Minibinder mutations against a DUF3151 domain-containing protein

The target is a DUF3151 domain-containing protein from Actinomycetota.

Target sequence: MNDSHEVSLSKNGPPETVLPPENSIAAESLKEALQKPEEQIRDAVAEVLINWPNDLMAWATLGDFGRDQIESYAAYRVGYHRGLDRLRQSGWKGSGFVLWENVENLGFLRSLEGLAKLSNEIGDIEESDRCYHFLKQLDPSYQK

Starting binder: MSSSSSSRRRRRRRRRRRRIRKIAKSFYKKFDAVFKELDEAQKKAEESGKSVKEVTKEFAKKLLKAFEEFIEELKEELSQ

The two are predicted to dock like this:
């Protein structure tokens, strides 16, 4: 086993964290909610959260279909906060990669990205900038 | 451009950002406490053979109520 690239990094580079997979029944329920008429999607997603309040993808999706900018902002903050806690419980130490290529990370990453966008929309430019820089740190391939 | 007027608007925006972060932090503490209670209630329901689904719904309603209150506090702050 020859590793001629060992010179750059001794431990495979920065550590990578992948979140635990979401509940598959919750994921199917969320897909069903998204198939409803546009005006019913928000409430259908909220019903998914009644049954699976820890589902990060559902929180991010509630942000996508928020009734107004403030609800969207709040939902993204929940998905972001819960996602950060889950990352730390998964061994993330405040640095290292959390990549978009892993579907398990999407609830958190979508929440963080939504928080970045909505922070800008409500006038919190400092928070928006922080979130975009964080997205780039987590996944260097990120482009806003 | 009046530097006095511009400076006051910047300070007002900074204070509002700090208040928004404080509102979010207070909400996270309450939200996390409810999730901890939910986790314990779900474990007890499993152990006693009670409906985990019904316990989850009761606590999820508390979370969504707290979420609505968070939204209202944010709206109040941002309307100023």
């Amino acid at each position: 086993m020859n590793d001629s690239h060992e010179v750059s990094l001794s431990k495979n580079g920065p550590p990578e964290t992948v979140l635990p997979p979401e509940n598959s029944i919750a994921a199917e329920s969320l897909k069903e909610a998204l198939q409803k008429p546009e005006e019913q999607i928000r409430d259908a997603v909220a019903e998914v959260l009644i049954n699976w309040p820890n589902d990060l993808m559902a929180w991010a999706t509630l942000g996508d279909f928020g009734r107004d900018q403030i609800e969207s902002y709040a939902a993204y903050r929940v998905g972001y906060h819960r996602g950060l806690d889950r990352l730390r419980q998964s061994g993330w130490k405040g640095s290292g990669f959390v990549l978009w290529e892993n579907v398990e990370n999407l609830g958190f990453l979508r929440s963080l990205e939504g928080l970045a966008k909505l922070s800008n929309e409500i006038g919190d430019i400092e928070e928006s900038d922080r979130c975009y820089h964080f997205l780039k740190q987590l996944d260097p391939s990120y482009q806003k | 451009m009046s530097s006095s007027s511009s400076s006051r608007r910047r300070r007002r925006r900074r204070r509002r950002r700090r208040r928004i972060r404080k509102i979010a932090k207070s909400f996270y503490k309450k939200f996390d406490a409810v999730f901890k209670e939910l986790d314990e209630a779900q474990k007890k329901a499993e152990e006693s053979g009670k409906s985990v689904k019904e316990v989850t719904k009761e606590f999820a309603k508390k979370l969504l109520k707290a979420f609505e209150e968070f939204i209202e506090e944010l709206k109040e702050e941002l309307s100023q």

All structures and effects on binding described here come from computational prediction rather than laboratory measurement.

Round 1 tests F67V on the starting binder, the initial running best. Phe67, in binder helix 2, touches target Trp59, Leu62, Glu71, Ala74, Ala75 and Val78. Once F67V is introduced, predicted binding becomes far weaker. Valine only grazes target Ala74 and Val78, and is probably too short to fill this largely hydrophobic pocket. It is discarded.

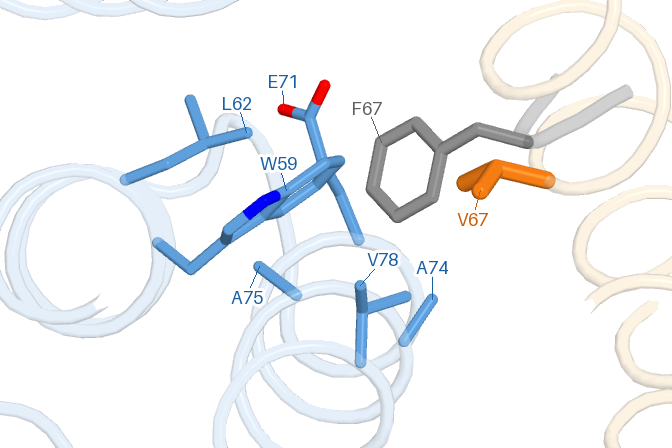
F67V near target Trp59, Leu62, Ala74 and Val78, with the old side chain gray, the new one orange and target residues blue. Each close-up shows one of several predicted models, with close polar atoms joined by dashes; the text follows the consensus of the predictions, so the two can differ.

Round 2 tests D32V. Asp32, in binder helix 1, hydrogen-bonds to target His81 and forms a salt bridge with Arg82, close to the like-charged Asp85. In the presence of D32V, modelled binding appears diminished. Valine only brushes target Asp85, and losing both polar bonds likely outweighs any relief from repulsion. Asp32 stays.

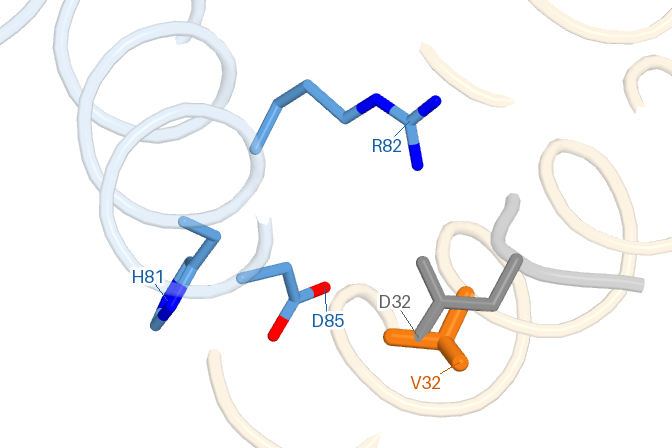
D32V near target His81, Arg82 and Asp85.

Round 3 tests R17E in binder helix 1, where arginine rests against target Asp124. In a word, the prediction is neutral. Glutamate keeps that contact despite lying near the like-charged target Glu126, suggesting that charge matters little here. It is not adopted.

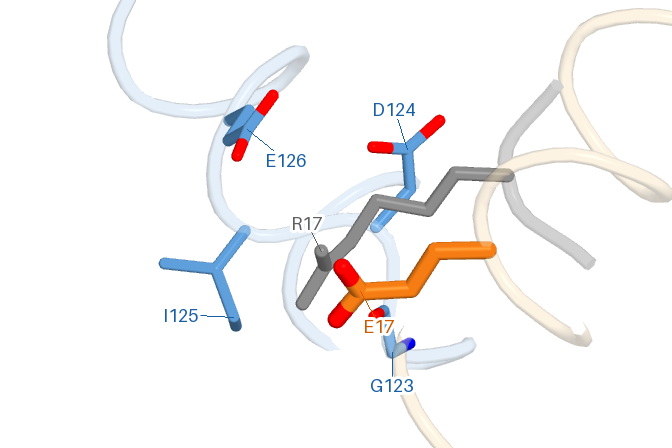
R17E near target Asp124 and Glu126.

Round 4 tests K57R in binder helix 2, where lysine lies against target Ile50. For K57R, the predicted verdict is favorable. Arginine keeps that contact and adds a salt bridge to target Glu47 and a hydrogen bond to Asn51, probably because its broad guanidinium group can reach both. This becomes the running best.

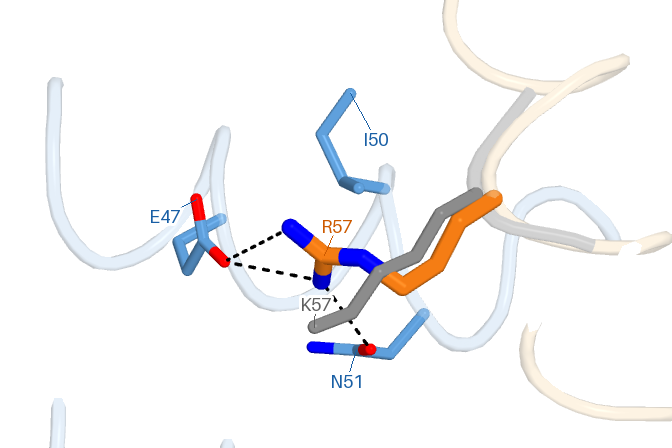
K57R near target Glu47, Ile50 and Asn51.

Round 5 tests F70W in binder helix 2, where phenylalanine contacts target Ala74 and Arg77. The variant's predicted interaction loses strength against the running best. Tryptophan makes no lasting target contact, and binder Tyr28 and Asp32 lose hydrogen bonds, so the larger ring may fit poorly and shift the binder. Phe70 stays.

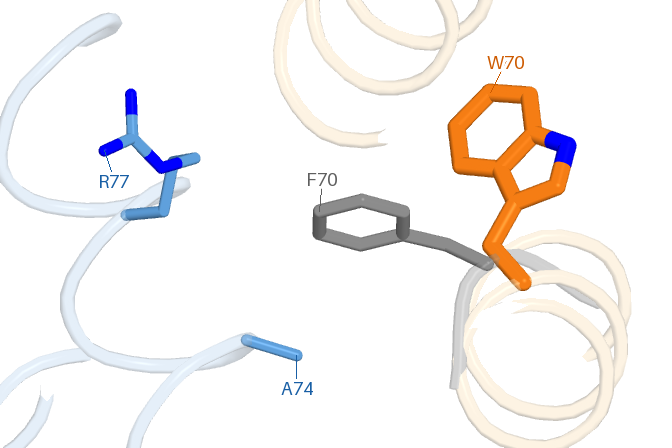
F70W near target Ala74 and Arg77.

Round 6 tests A24V+Y28F+E68Q+K75R. In binder helix 1, Ala24 grazes target Arg77, while Tyr28 hydrogen-bonds to it and touches His81. In helix 2, Glu68 pairs with target Arg42 and Arg67 near the like-charged Glu71, and Lys75 pairs with target Asp68 and touches Ile70.

Once these are introduced, predicted binding becomes tighter. Val24 sits more fully against target Arg77, and Phe28 gives up the hydrogen bond but touches Arg77, Val78 and His81. Gln68 has no stable contact, and Arg75 keeps only the salt bridge. Better nonpolar packing may explain the gain, though no mutation can be credited alone. All four enter the running best.

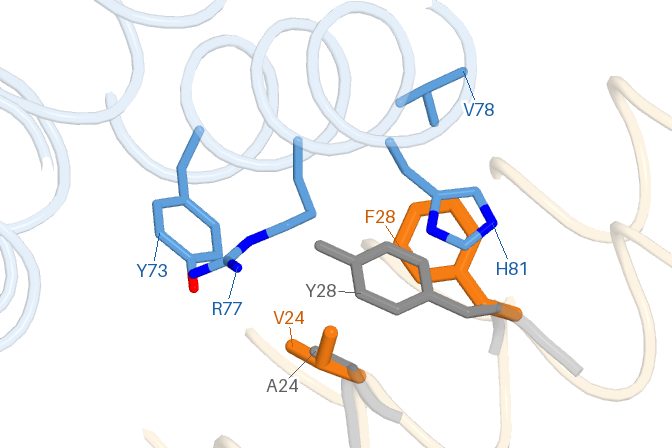
Y28F and A24V near target Arg77, Val78 and His81.

Round 7 tests F31Y+L63I+L64V+L74I. Phe31, in binder helix 1, touches target Trp59, Val78 and Arg82. In helix 2, Leu63 meets target Pro53, Leu64 meets Ile50 and Trp59, and Leu74 meets Ile70 and Tyr73. With these present, modelled binding appears greatly diminished. Ile63 keeps its partner, but Tyr31 and Val64 lose target Trp59, Val64 only skims Ile50, and Ile74 loses Tyr73. Thinner hydrophobic packing is the likely cause, and the set is dropped.

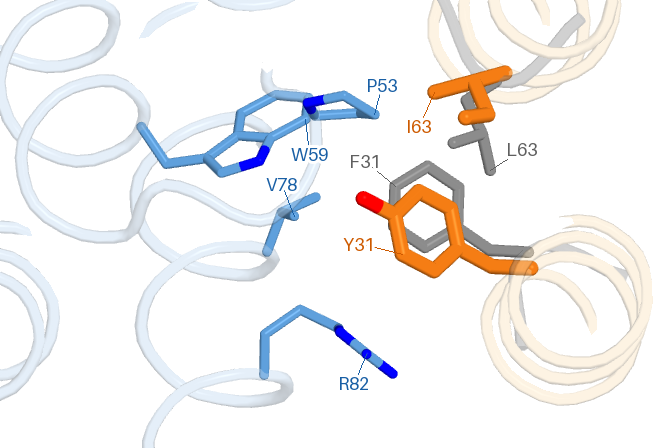
F31Y and L63I near target Pro53, Trp59, Val78 and Arg82.

Round 8 tests M1S at the binder's N-terminus, where methionine has no lasting target contact. The prediction is best summed up as neutral. Serine makes none either, which likely explains the result, and it is not adopted.

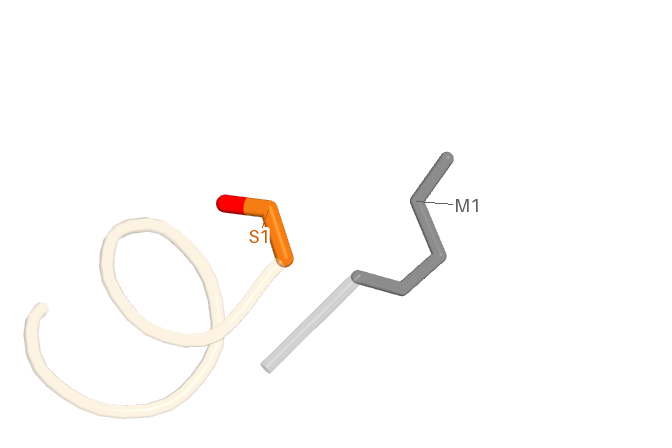
M1S, with no target residue close enough to draw.

Round 9 tests R21K+F27M+R57E+L74A. In binder helix 1, Arg21 pairs with target Asp124 and Phe27 touches Val78. Binder Arg57 engages target Glu47, Ile50 and Asn51, while Leu74 touches Ile70 and Tyr73. The predicted verdict is strongly unfavorable. Lys21 switches to target Glu126 and Met27 to Ala74 and Arg77, while Glu57 and Ala74 of the binder keep only glancing contacts. Charge reversal beside target Glu47 and lost hydrophobic bulk may both contribute. None is kept.

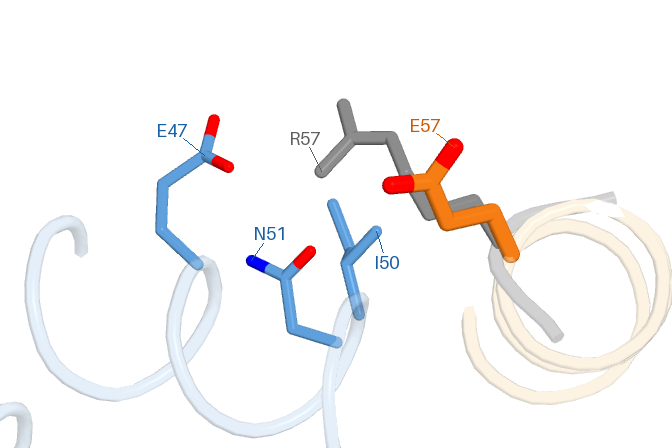
R57E near target Glu47, Ile50 and Asn51.

Round 10 tests R21H+F28Q+D32T+A60Y. Binder Arg21 pairs with target Asp124, Phe28 covers Arg77, Val78 and His81, and Asp32 bonds to His81 and Arg82. Ala60, in binder helix 2, touches target Ile50 and Pro53. The modelled interaction loses much of the running best's strength. His21 and Thr32 lose their polar bonds, and Gln28 retains only target His81. Tyr60 meets target Leu49 and Ile50, and its bulk may explain why binder Arg57 loses its salt bridge. The set is discarded.

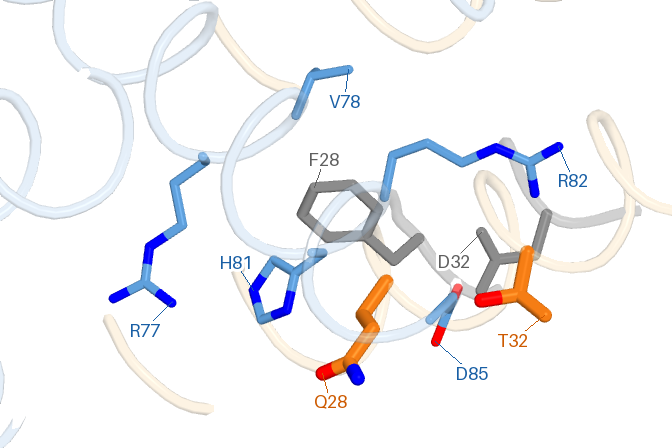
F28Q and D32T near target Arg77, Val78, His81, Arg82 and Asp85.

Round 11 tests F28Y+F31I+F35Y+R75G. Binder Phe28 and Phe31 share target Val78 and reach Arg77, His81, Trp59 and Arg82 between them. Phe35, in binder helix 1, touches target Pro53, Asn54 and Arg82, and Arg75 pairs with target Asp68. Once these mutations are introduced, predicted binding becomes far weaker. Tyr35 adds hydrogen bonds to target Trp59 and the Pro53 backbone, but Tyr28 keeps only His81, Ile31 only grazes Arg82, and Gly75 loses the salt bridge. The lost contacts probably outweigh the new bonds. None is kept.

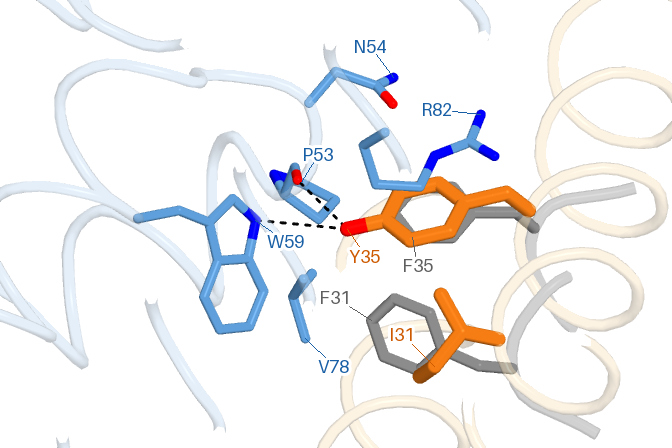
F35Y and F31I near target Pro53, Asn54, Trp59, Val78 and Arg82.

Round 12 tests R17L+F35K+L38Q+R75Q. Binder Arg17 engages target Asp124 and Glu126, Phe35 touches Pro53, Asn54 and Arg82, Leu38 in helix 1 grazes Pro53, and Arg75 pairs with Asp68. In their presence, predicted binding appears greatly diminished. The binder cannot be placed reliably, so new contacts are unknown. Lysine beside target Arg82 is one plausible but unisolated cause. The set is dropped.

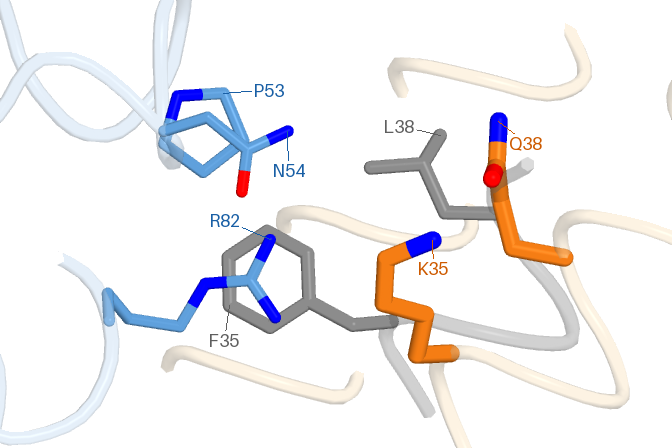
F35K and L38Q near target Pro53, Asn54 and Arg82.

Round 13 tests F70P, where binder Phe70 now touches only target Ala74. The prediction comes down to far worse. No trustworthy binding arrangement emerges, probably because proline interrupts the backbone hydrogen bonding of helix 2. Phe70 stays.

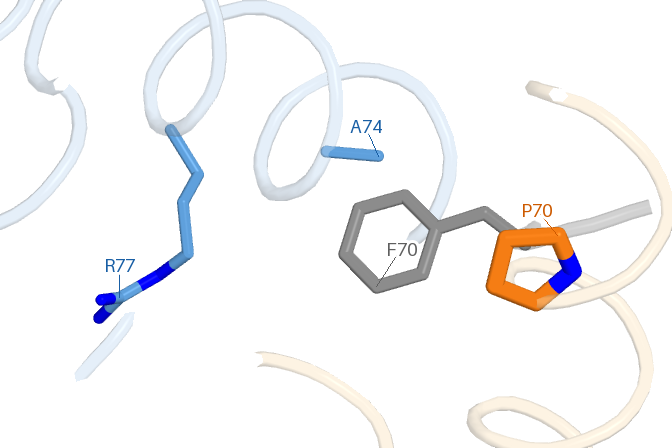
F70P near target Ala74 and Arg77.

Round 14 tests R75K, at the binder's salt bridge to target Asp68. The predicted verdict is neutral. Lysine keeps the bridge and regains target Ile70, suggesting that K75R contributed little in round 6. Arg75 stays.

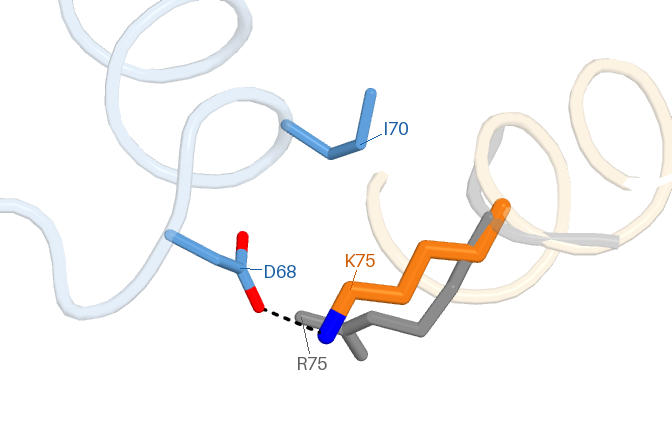
R75K near target Asp68 and Ile70.

Round 15 tests A60G, where binder Ala60 touches target Ile50 and Pro53. The modelled interaction keeps the strength of the running best. Glycine only skims target Leu49 and Ile50, but binder Leu64 picks up Leu49, which may compensate. It is not adopted.

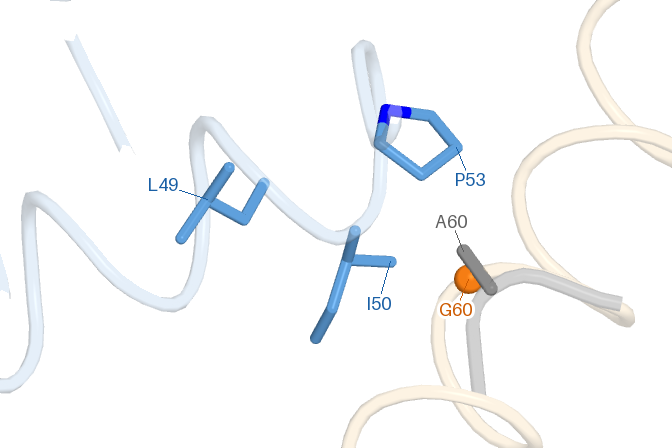
A60G near target Leu49, Ile50 and Pro53.

Round 16 tests V24M+F35W+F67Y+F70E. Binder Val24 touches target Arg77, Phe35 meets Pro53, Asn54 and Arg82, Phe67 fills the Trp59 pocket, and Phe70 touches Ala74. Once these are introduced, predicted binding becomes far weaker. Met24 adds target Tyr73, Trp35 hydrogen-bonds to Asn54, and Tyr67 bonds to the Glu71 backbone but loses Val78. Glu70 has no stable contact, and binder Asp32 leaves target His81. Added polarity and bulk may disturb the fit. None is kept.

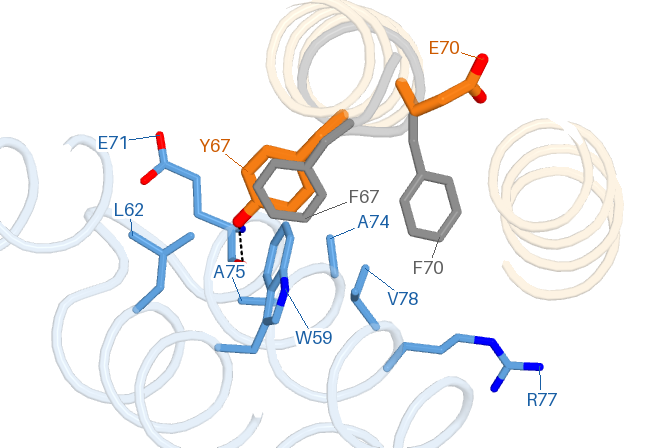
F67Y and F70E near target Trp59, Glu71, Ala74 and Val78.

Round 17 tests F35M, where binder Phe35 touches target Pro53, Asn54 and Arg82. In its presence, modelled binding appears unaffected. Methionine keeps target Asn54 and Arg82, suggesting that a ring is optional here. It is not adopted.

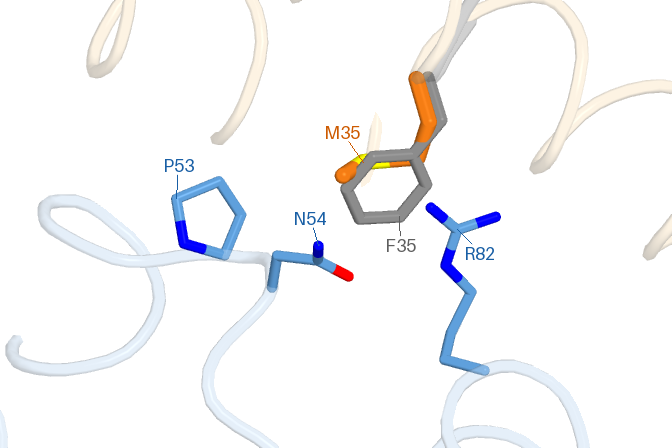
F35M near target Pro53, Asn54 and Arg82.

Round 18 tests R8S early in binder helix 1, where arginine has no stable target contact. In a word, the prediction is neutral. Serine also makes none, consistent with a position outside the interface. Arg8 stays.

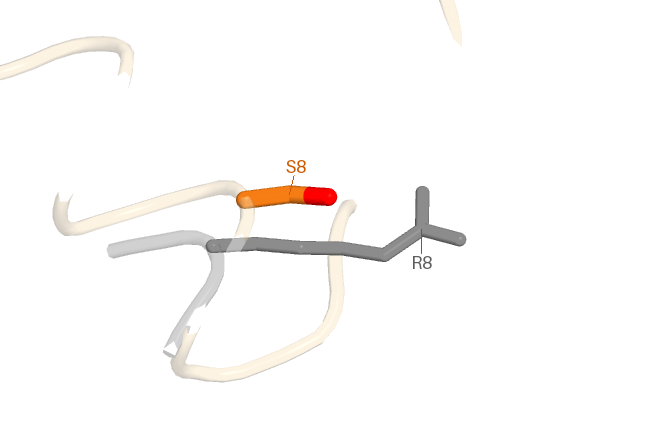
R8S, with no target residue close enough to draw.

Round 19 tests R17A+F35Y+F67M+R75Q. Binder Arg17 engages target Asp124 and Glu126, Phe35 touches Pro53, Asn54 and Arg82, Phe67 fills the Trp59 pocket, and Arg75 pairs with Asp68. The predicted verdict is neutral. Ala17 retains target Asp124, Tyr35 hydrogen-bonds to Trp59 and the Pro53 backbone, and Gln75 hydrogen-bonds to Asp68. Met67 keeps the pocket contacts except target Leu62, probably reaching where valine cannot, though gains and losses may cancel. The set is not adopted.

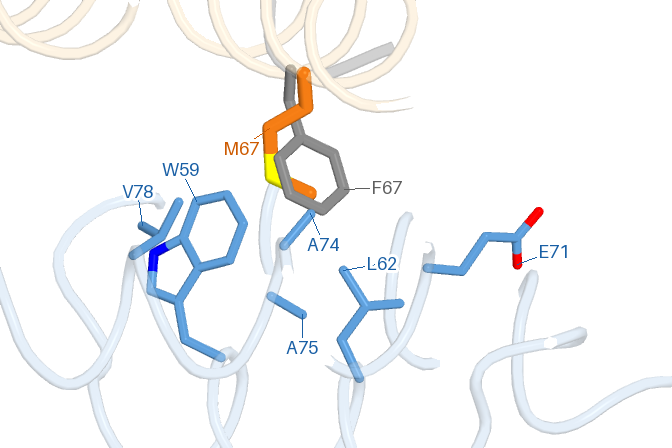
F67M near target Trp59, Leu62, Ala74, Ala75 and Val78.

The overall best is the round 6 design, carrying A24V+Y28F+K57R+E68Q+K75R. It is predicted to bind better than the start, with a confidently modelled interface.

Final binder: MSSSSSSRRRRRRRRRRRRIRKIVKSFFKKFDAVFKELDEAQKKAEESGKSVKEVTREFAKKLLKAFQEFIEELREELSQ

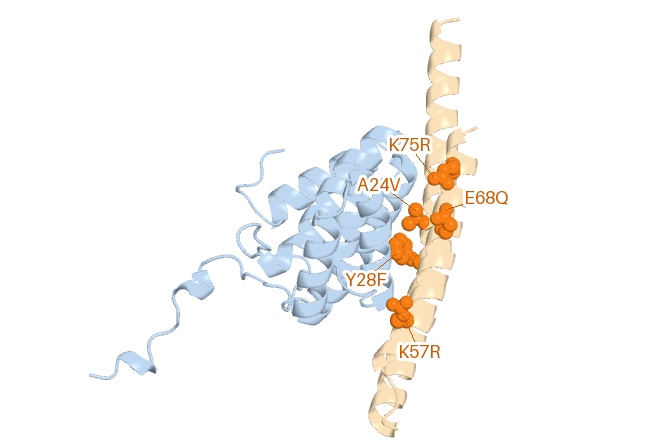
The final complex, with the target pale blue, the binder pale orange and side chains that differ from the start as orange spheres.

Against this target, the predictions favor a large nonpolar side chain at binder position 67, filling the pocket around target Trp59, Ala74 and Val78. Phenylalanine suits it, and methionine is tolerated in one combination. They also favor Arg57 beside target Glu47 and Asn51, Asp32 beside target His81 and Arg82, and Phe70 against target Ala74. Binder Val24, Phe28, Phe31, Leu64 and Leu74 extend the nonpolar surface, though their support comes only from combined mutations.

Binder position 35 accepts phenylalanine or methionine, position 60 alanine or glycine, and position 75 either lysine or arginine, while positions 1, 8 and 17 appear forgiving. The predictions argue against valine at 67 or 32, tryptophan or proline at 70, and trading broad hydrophobic contact for extra hydrogen bonds.